An arginine on one helix is the landmark of this site on an RNA-binding S4 domain-containing protein from the FCB group. In the starting nanobody, two acidic side chains pair with it, while CDR3 reaches across nearby hydrophobic strands.

Target sequence: MMRLDLYLKRCCLTKQRSEAKRACDNGIVEVDGQTAKAGRPVKVGQRLSISFLDQYLEVEITGLPMRNVSKTDARTYYEILRDDEREATDF

Starting nanobody: QVQLVESGGGLAKPGGSLRLSCVATGTSRKMLDVGWYRQAPGKDRELVAEITEDGIIEYADSVKGRFTISRDDAKNAVYLQMSDLKSEDTAVYYCNIGFHRRIGGVLLSLHYWGQGTRVTVSS

Backbone model:
Amino acid sequence: MMRLDLYLKRCCLTKQRSEAKRACDNGIVEVDGQTAKAGRPVKVGQRLSISFLDQYLEVEITGLPMRNVSKTDARTYYEILRDDEREATDF
Amino acid sequence: QVQLVESGGGLAKPGGSLRLSCVATGTSRKMLDVGWYRQAPGKDRELVAEITEDGIIEYADSVKGRFTISRDDAKNAVYLQMSDLKSEDTAVYYCNIGFHRRIGGVLLSLHYWGQGTRVTVSS
């Protein structure tokens, strides 16, 4: 099983593992609709969401990088299902 | 919503040329790393070419000297000039573009895929 924070870091969704852990600790990360802590094990096919106020991101986990991978390979381990950025750009 | 729209695919003869285009819409964000991947029937998706955020260009060995990747940041566009096409270049070609996204103080780097454009090289 791969931890959620490690998954986020290895997929290069976050630059550092500590950033992934902080997101989870802030309660804005869900796995299959349930708030998830950094140590939550993740599996292929699950849906990962990050939400705050009117901002929302949802990705599907399409693979688990069981070791460090290149940036070009990291992009193949998730698929963006929804990205609502409209409120983030209203400044 | 960010959407990547590829175009320029089609049928080519061996030795011919095609120019693929990919345009990102639905965002005012700056493109980070950009690239082209391809997937032939029965094979895994593979990197063809990439321009990193810092301007470093990488090509798959099988296309070096024949393909050229370029970008136009003003148009949010990425291009692949394909020359000296071979039958083994037959595949669906996918554009991949990275963007930053900040949600709740967390900085994310998100890579989006286009729908793909088919390239067929046959005599």
């Amino acid at each position: 099983m791969m931890r959620l924070d490690l998954y986020l870091k290895r997929c290069c969704l976050t630059k550092q593992r500590s950033e992934a852990k902080r997101a989870c600790d802030n309660g804005i990360v869900e796995v299959d609709g349930q708030t998830a802590k950094a140590g939550r094990p993740v599996k292929v096919g699950q849906r990962l969401s990050i939400s705050f106020l009117d901002q929302y991101l949802e990705v599907e986990i399409t693979g688990l990088p069981m070791r460090n991978v290149s940036k070009t390979d990291a992009r193949t381990y998730y698929e963006i299902l929804r990205d609502d950025e409209r409120e983030a750009t209203d400044f | 919503q960010v959407q990547l729209v590829e175009s320029g695919g089609g049928l080519a003869k061996p030795g011919g040329s095609l120019r693929l285009s990919c345009v990102a819409t639905g965002t005012s964000r700056k493109m980070l790393d950009v690239g082209w991947y391809r997937q032939a029937p029965g094979k895994d998706r593979e990197l063809v070419a990439e321009i990193t955020e810092d301007g470093i260009i990488e090509y798959a060995d099988s296309v070096k000297g024949r393909f050229t990747i370029s970008r136009d940041d003003a148009k949010n566009a990425v291009y692949l000039q394909m020359s000296d096409l071979k039958s083994e270049d037959t595949a669906v070609y996918y554009c991949n573009i990275g963007f930053h996204r900040r949600i709740g103080g967390v900085l994310l780097s998100l890579h989006y895929w286009g729908q793909g454009t088919r390239v067929t090289v046959s005599s």

All structures and binding effects here are computed, and none has been tested experimentally. Numbering runs sequentially along each chain, with no antibody scheme. Mutations are always in the binder, and each variant is compared with the parent sequence, the best design up to that point.

## Variant 1: positions 102, 110 and 111

R102L, L110F and H111F, all in CDR3, are predicted to weaken binding greatly. The variant has no reliable modeled placement. In the parent sequence, Leu110 rests against target Leu57 and Ile80, and His111 hydrogen-bonds to target Arg75 and, through its backbone, Tyr78. Arg102 only grazes target Gln55. Phenylalanine might crowd position 110 and cannot make histidine's side-chain hydrogen bonds at 111.

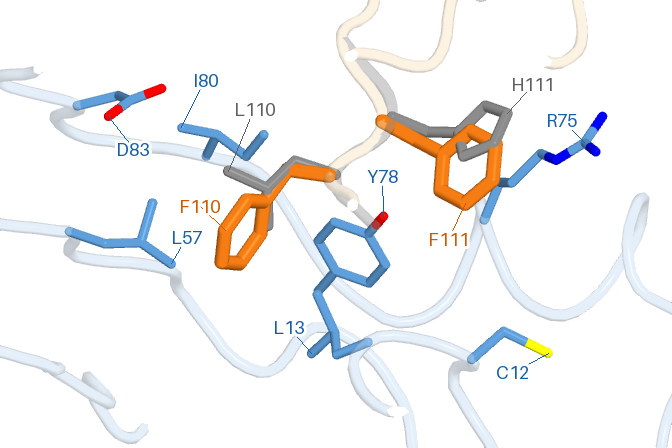
L110F and H111F overlaid on the earlier pose near target Leu57, Arg75, Tyr78 and Ile80, with old side chains gray, new ones orange and target residues blue. Dashes in these pictures mark polar contacts in a single prediction; the text counts only contacts that most of the models share.

## Variant 2: positions 101, 102 and 111

Predicted affinity decreases sharply with R101N, R102S and H111Y. No dependable complex emerges. Asparagine cannot reproduce the salt bridge from binder Arg101 to target Asp83, and tyrosine may be too large for histidine's place beside target Arg75, but the three effects cannot be separated.

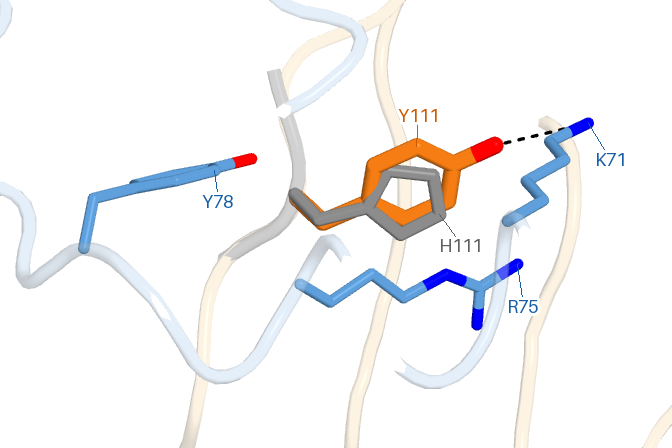
H111Y with target Lys71, Arg75 and Tyr78.

## Variant 3: positions 106 and 112

Together, V106I and Y112F are predicted to strengthen binding. Val106 touches target Ala23, and the larger isoleucine also reaches Arg22, plausibly covering more of that helix. Phe112 gives up tyrosine's hydrogen bond to target Asp83 but still lies against Ile80 and Asp83. Both mutations enter the parent sequence.

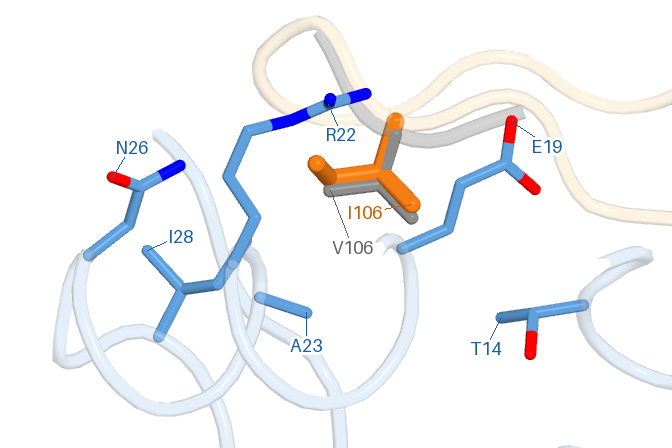
V106I beside target Arg22 and Ala23.

## Variant 4: positions 103 and 112

I103D with the reversion F112Y brings a large decrease in predicted affinity. Ile103 covers target Ile50, Ser51 and Gln55. Aspartate instead touches Phe52, hydrogen-bonds to the Leu53 backbone and approaches the like-charged Asp54. Tyr112 regains its bond to target Asp83, while binder Arg101 loses its salt bridge there. Placing an acid between a greasy patch and another acid is a likely cost.

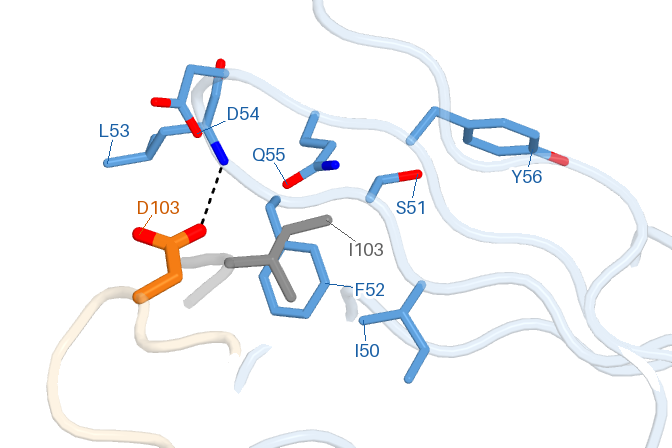
I103D among target Ile50, Phe52, Leu53 and Asp54.

## Variant 5: positions 33 and 109

D33Y in CDR1 and S109Y in CDR3 are predicted to weaken binding. Tyr33 trades a salt bridge with target Arg75 for a hydrogen bond and side-chain contact. Tyr109 keeps serine's backbone bond to target Leu13 and adds contact with Thr14 and Lys15. The binder's framework, however, loses contacts with target Thr72 and Thr76, so the added surface may not repay the lost charge pair and looser seating.

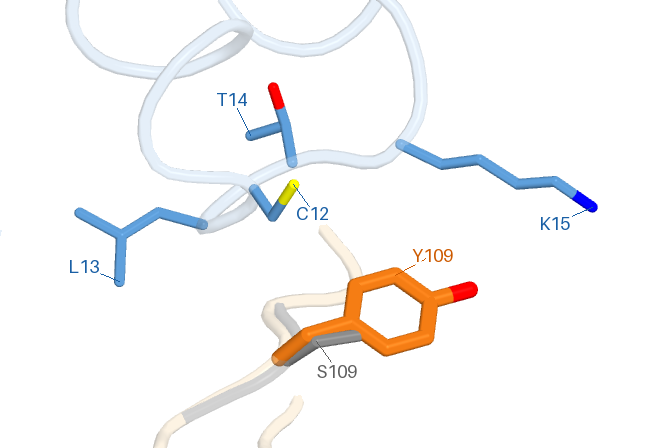
S109Y near target Leu13, Thr14 and Lys15.

## Variant 6: positions 103 and 109

With I103L and S109W, predicted affinity decreases steeply. Leu103 retains isoleucine's contacts and adds target Phe52 and Tyr56, while Trp109 keeps the backbone bond to target Leu13 and touches Lys15. Binder His111 loses its hydrogen bond to target Arg75, but new bonds form elsewhere. The contacts do not explain so large a drop.

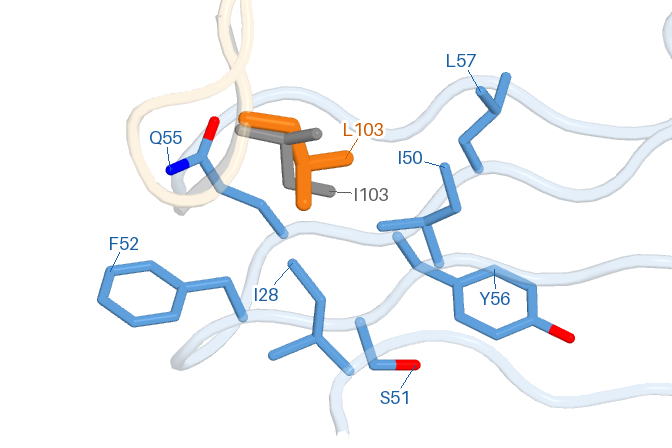
I103L against target Ile50, Phe52, Gln55 and Tyr56.

## Variant 7: positions 33 and 105

The pair D33N and G105R is predicted to weaken binding substantially. The model cannot position this binder with confidence. Asparagine removes the charge that pairs Asp33 with target Arg75. Gly105 lies just within reach of target Arg22, where an arginine could bring crowding and repulsion. Either might be responsible.

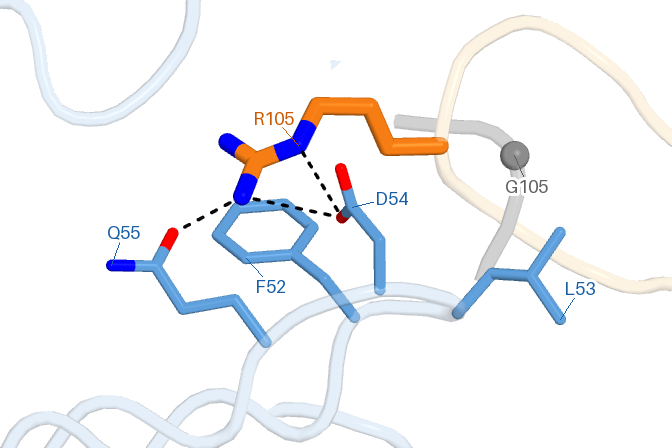
G105R with target Phe52, Leu53, Asp54 and Gln55.

## Variant 8: positions 101 and 107

R101L and L107V produce a large decrease in predicted affinity. Leu101 contacts target Leu57, replacing arginine's interactions with Asp83, Asp84 and Glu85. Position 107 only skims target Leu13 with either side chain. Farther away, binder Tyr37 and Leu47 let go of target Thr72, and Leu110 leaves target Ile80, suggesting that the binder has shifted.

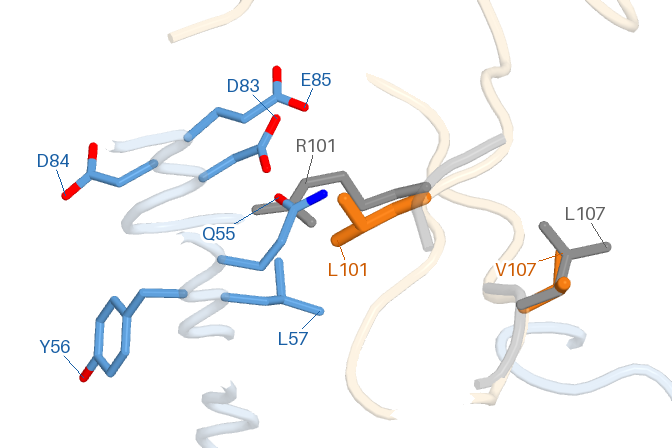
R101L and L107V, with target Leu57, Asp83, Asp84 and Glu85.

## Variant 9: positions 101, 102 and 112

Predicted affinity increases with R101L, R102L and F112H. Leu101 again exchanges the acidic partners for target Leu57, and Leu102 preserves a backbone bond to target Gln55. His112 keeps phenylalanine's contacts with target Ile80 and Asp83 and adds a hydrogen bond to Asp83, which binder Val2 now also engages. These contacts may compensate for the missing salt bridge. Leu101 is evidently acceptable in this setting, so the previous result may reflect L107V or the lack of such compensation. All three mutations are carried forward.

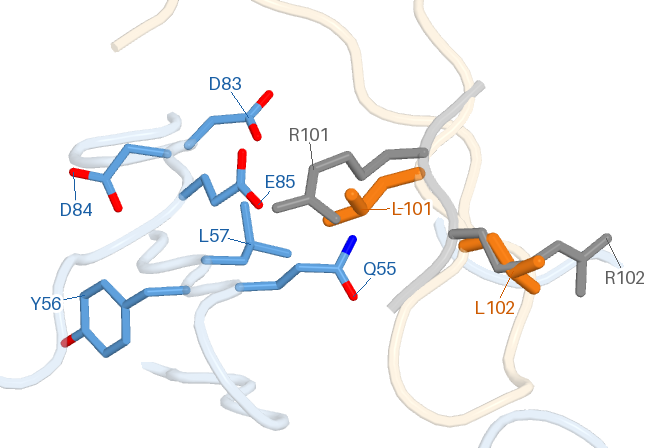
R101L and R102L near target Gln55, Leu57 and Asp83.

## Variant 10: positions 109 and 112

S109P and H112Y are predicted to weaken binding severely. The resulting pose is too uncertain to interpret. Ser109 shares a backbone hydrogen bond with target Leu13, which proline, rigid and lacking an amide hydrogen, could disrupt. Tyrosine also puts a larger ring where His112 meets target Ile80 and Asp83.

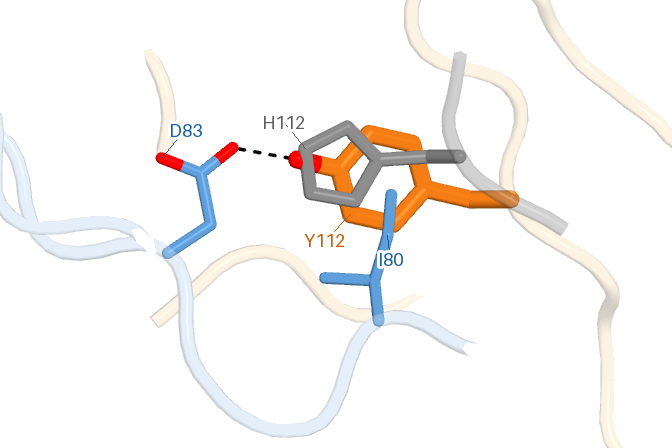
H112Y beside target Ile80 and Asp83.

## Variant 11: positions 29 and 96

Combining R29Q in CDR1 with N96S in CDR3 decreases predicted affinity sharply. No trustworthy binding arrangement is found. Binder Asn96 has only marginal contact with target Arg75, whereas Arg29 forms a salt bridge with target Asp83. With Arg101 already gone, losing that charge is a plausible cause, though Asn96 could help shape the loop.

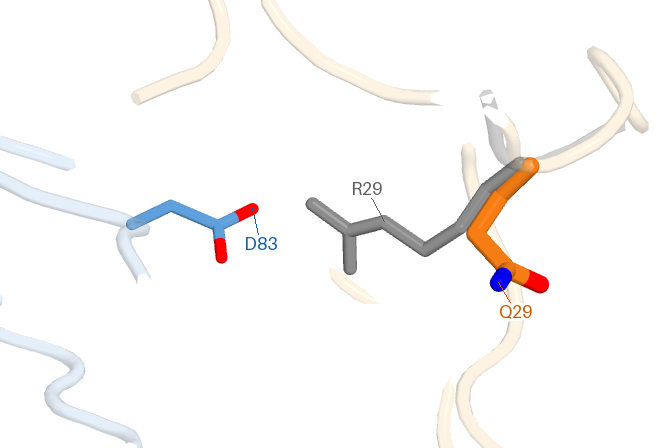
R29Q overlaid on the earlier pose, beside target Asp83.

## Variant 12: positions 104 and 109

G104A and S109E are predicted to strengthen binding. Where glycine is only loosely near target Phe52, alanine's methyl group settles against it. Glu109 retains the backbone bond to target Leu13 and adds a salt bridge with Lys71. Each adds a chemically suitable contact, and either may contribute. Both join the parent sequence.

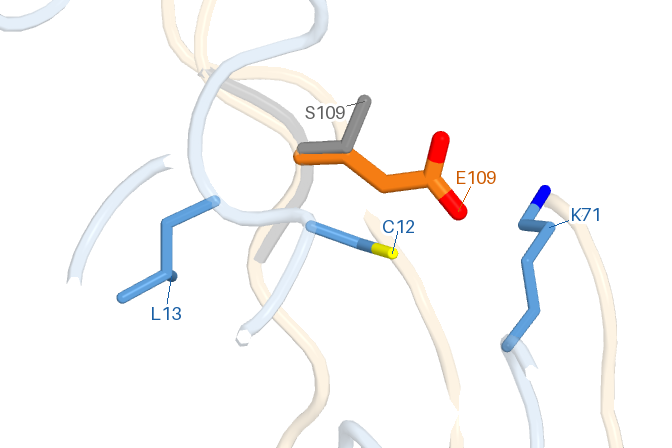
S109E with target Cys12, Leu13 and Lys71.

## Variant 13: positions 107, 109 and 112

A large decrease in predicted affinity follows L107F, E109G and H112Y. Phe107, like leucine, hardly reaches target Leu13 and Thr14. Gly109 holds the backbone bond to Leu13 but forfeits the salt bridge with target Lys71, and probably loosens the loop. Tyr112 matches histidine's contacts, yet the binder's N-terminus loses contacts with target Arg82 and Asp83.

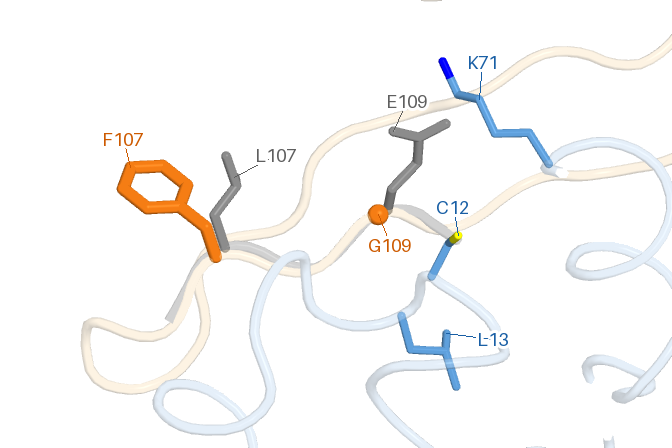
E109G and L107F, with target Cys12, Leu13 and Lys71.

## Variant 14: positions 103 and 108

I103N and L108E are predicted to weaken binding greatly. Asn103 stays against target Phe52 and hydrogen-bonds to Asp54 and Gln55, but abandons Ile50 and Ser51. Glu108 replaces leucine's faint contacts with a backbone bond to target Leu13 and contact with Thr14 and Lys15. Binder Leu101 also leaves target Leu57. The loop appears to rearrange, giving up hydrophobic contacts that the polar ones do not repay.

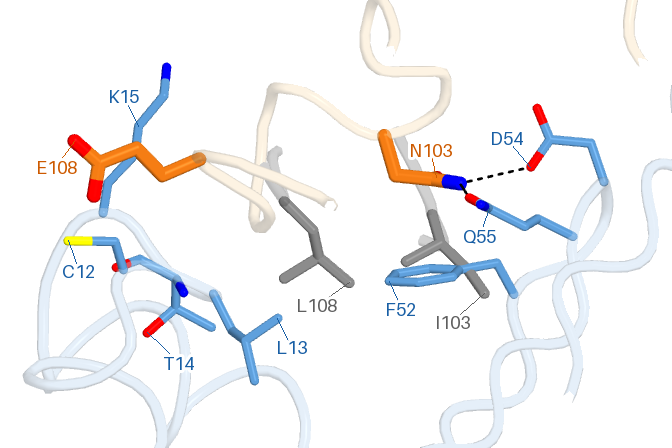
I103N and L108E near target Leu13, Lys15, Phe52, Asp54 and Gln55.

## Variant 15: positions 103 and 105

For I103Y with G105S, predicted affinity decreases steeply. Modeling does not settle on a credible complex. Tyrosine may not fit where Ile103 nestles against target Ile50 and Phe52. Gly105 bonds to target Arg22 through its backbone, and serine could restrict the conformation this requires.

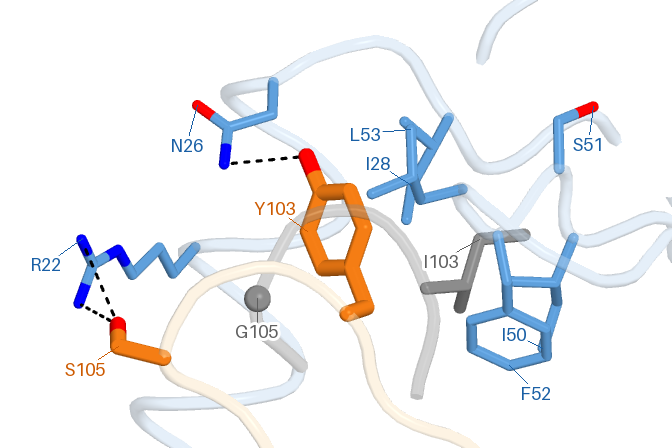
I103Y and G105S near target Arg22, Ile50 and Phe52.

## Variant 16: positions 104, 109 and 112

A104G, E109S and H112Y are predicted to weaken binding substantially. The two reversions remove the close contact with target Phe52 and the salt bridge with target Lys71. Tyr112 still hydrogen-bonds to target Asp83, but binder Val2 loses its contact with that residue, as in variant 13. Tyrosine may disturb the N-terminus, although the reversions could also account for the decrease.

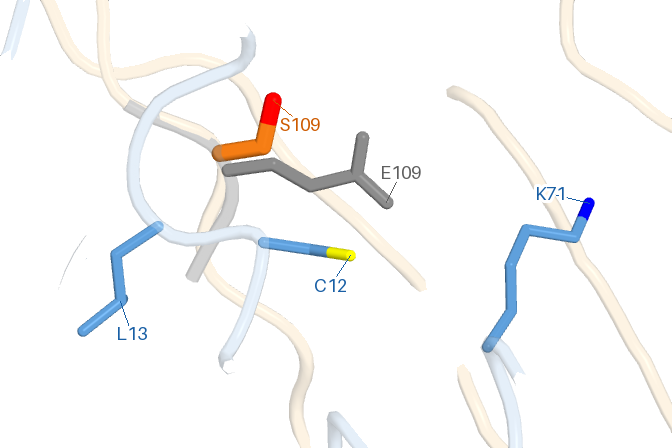
E109S with target Cys12, Leu13 and Lys71.

## The resulting design

Variant 12 is the best overall, with much higher predicted affinity than the start and a confidently modeled interface. It differs from the start by R101L, R102L, G104A, V106I, S109E and Y112H.

Final nanobody: QVQLVESGGGLAKPGGSLRLSCVATGTSRKMLDVGWYRQAPGKDRELVAEITEDGIIEYADSVKGRFTISRDDAKNAVYLQMSDLKSEDTAVYYCNIGFHLLIAGILLELHHWGQGTRVTVSS

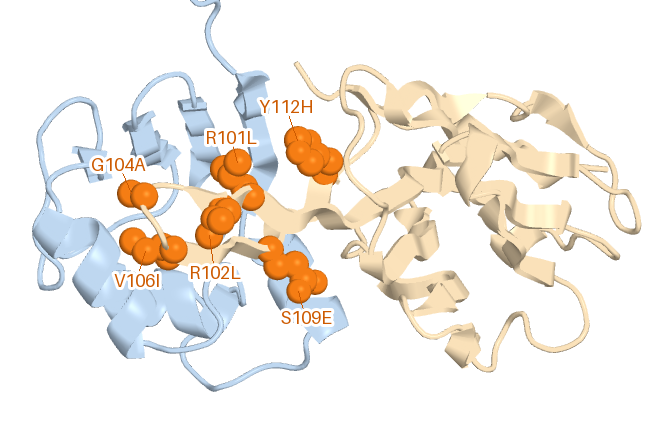
The final complex, with the target pale blue, the binder pale orange and side chains that differ from the start as orange spheres.

## What the predictions favor

Because mutations came in groups, these preferences are inferences. The predictions favor acids facing target Lys71 and Arg75, supplied by binder Asp33, Glu50 and Glu109. His111 and Trp113 also engage Arg75, and framework Tyr37 and Leu47 sit against target Thr72. Around target Asp83, the favored arrangement is binder Arg29 for charge, His112 for a compact hydrogen-bonding ring, and the N-terminus close by.

The target's hydrophobic surface appears to suit modest aliphatic side chains: binder Ile103 and Ala104 at target Phe52, Leu101 and Leu110 at target Leu57, and Ile106 at target Arg22 and Ala23. Binder positions 102, 105 and 109 contribute backbone bonds to target Gln55, Arg22 and Leu13, respectively.

The predictions argue against neutralizing Asp33 or Arg29, replacing Gly105 or His111, and putting proline, glycine or a bulky aromatic at 109. Every variant that replaces Ile103, even with leucine, has far lower predicted affinity, as does every one that restores Tyr112. Extra contacts alone are a poor guide here, and the favored designs add them while keeping the charge pairs at Arg75 and the framework's hold on Thr72.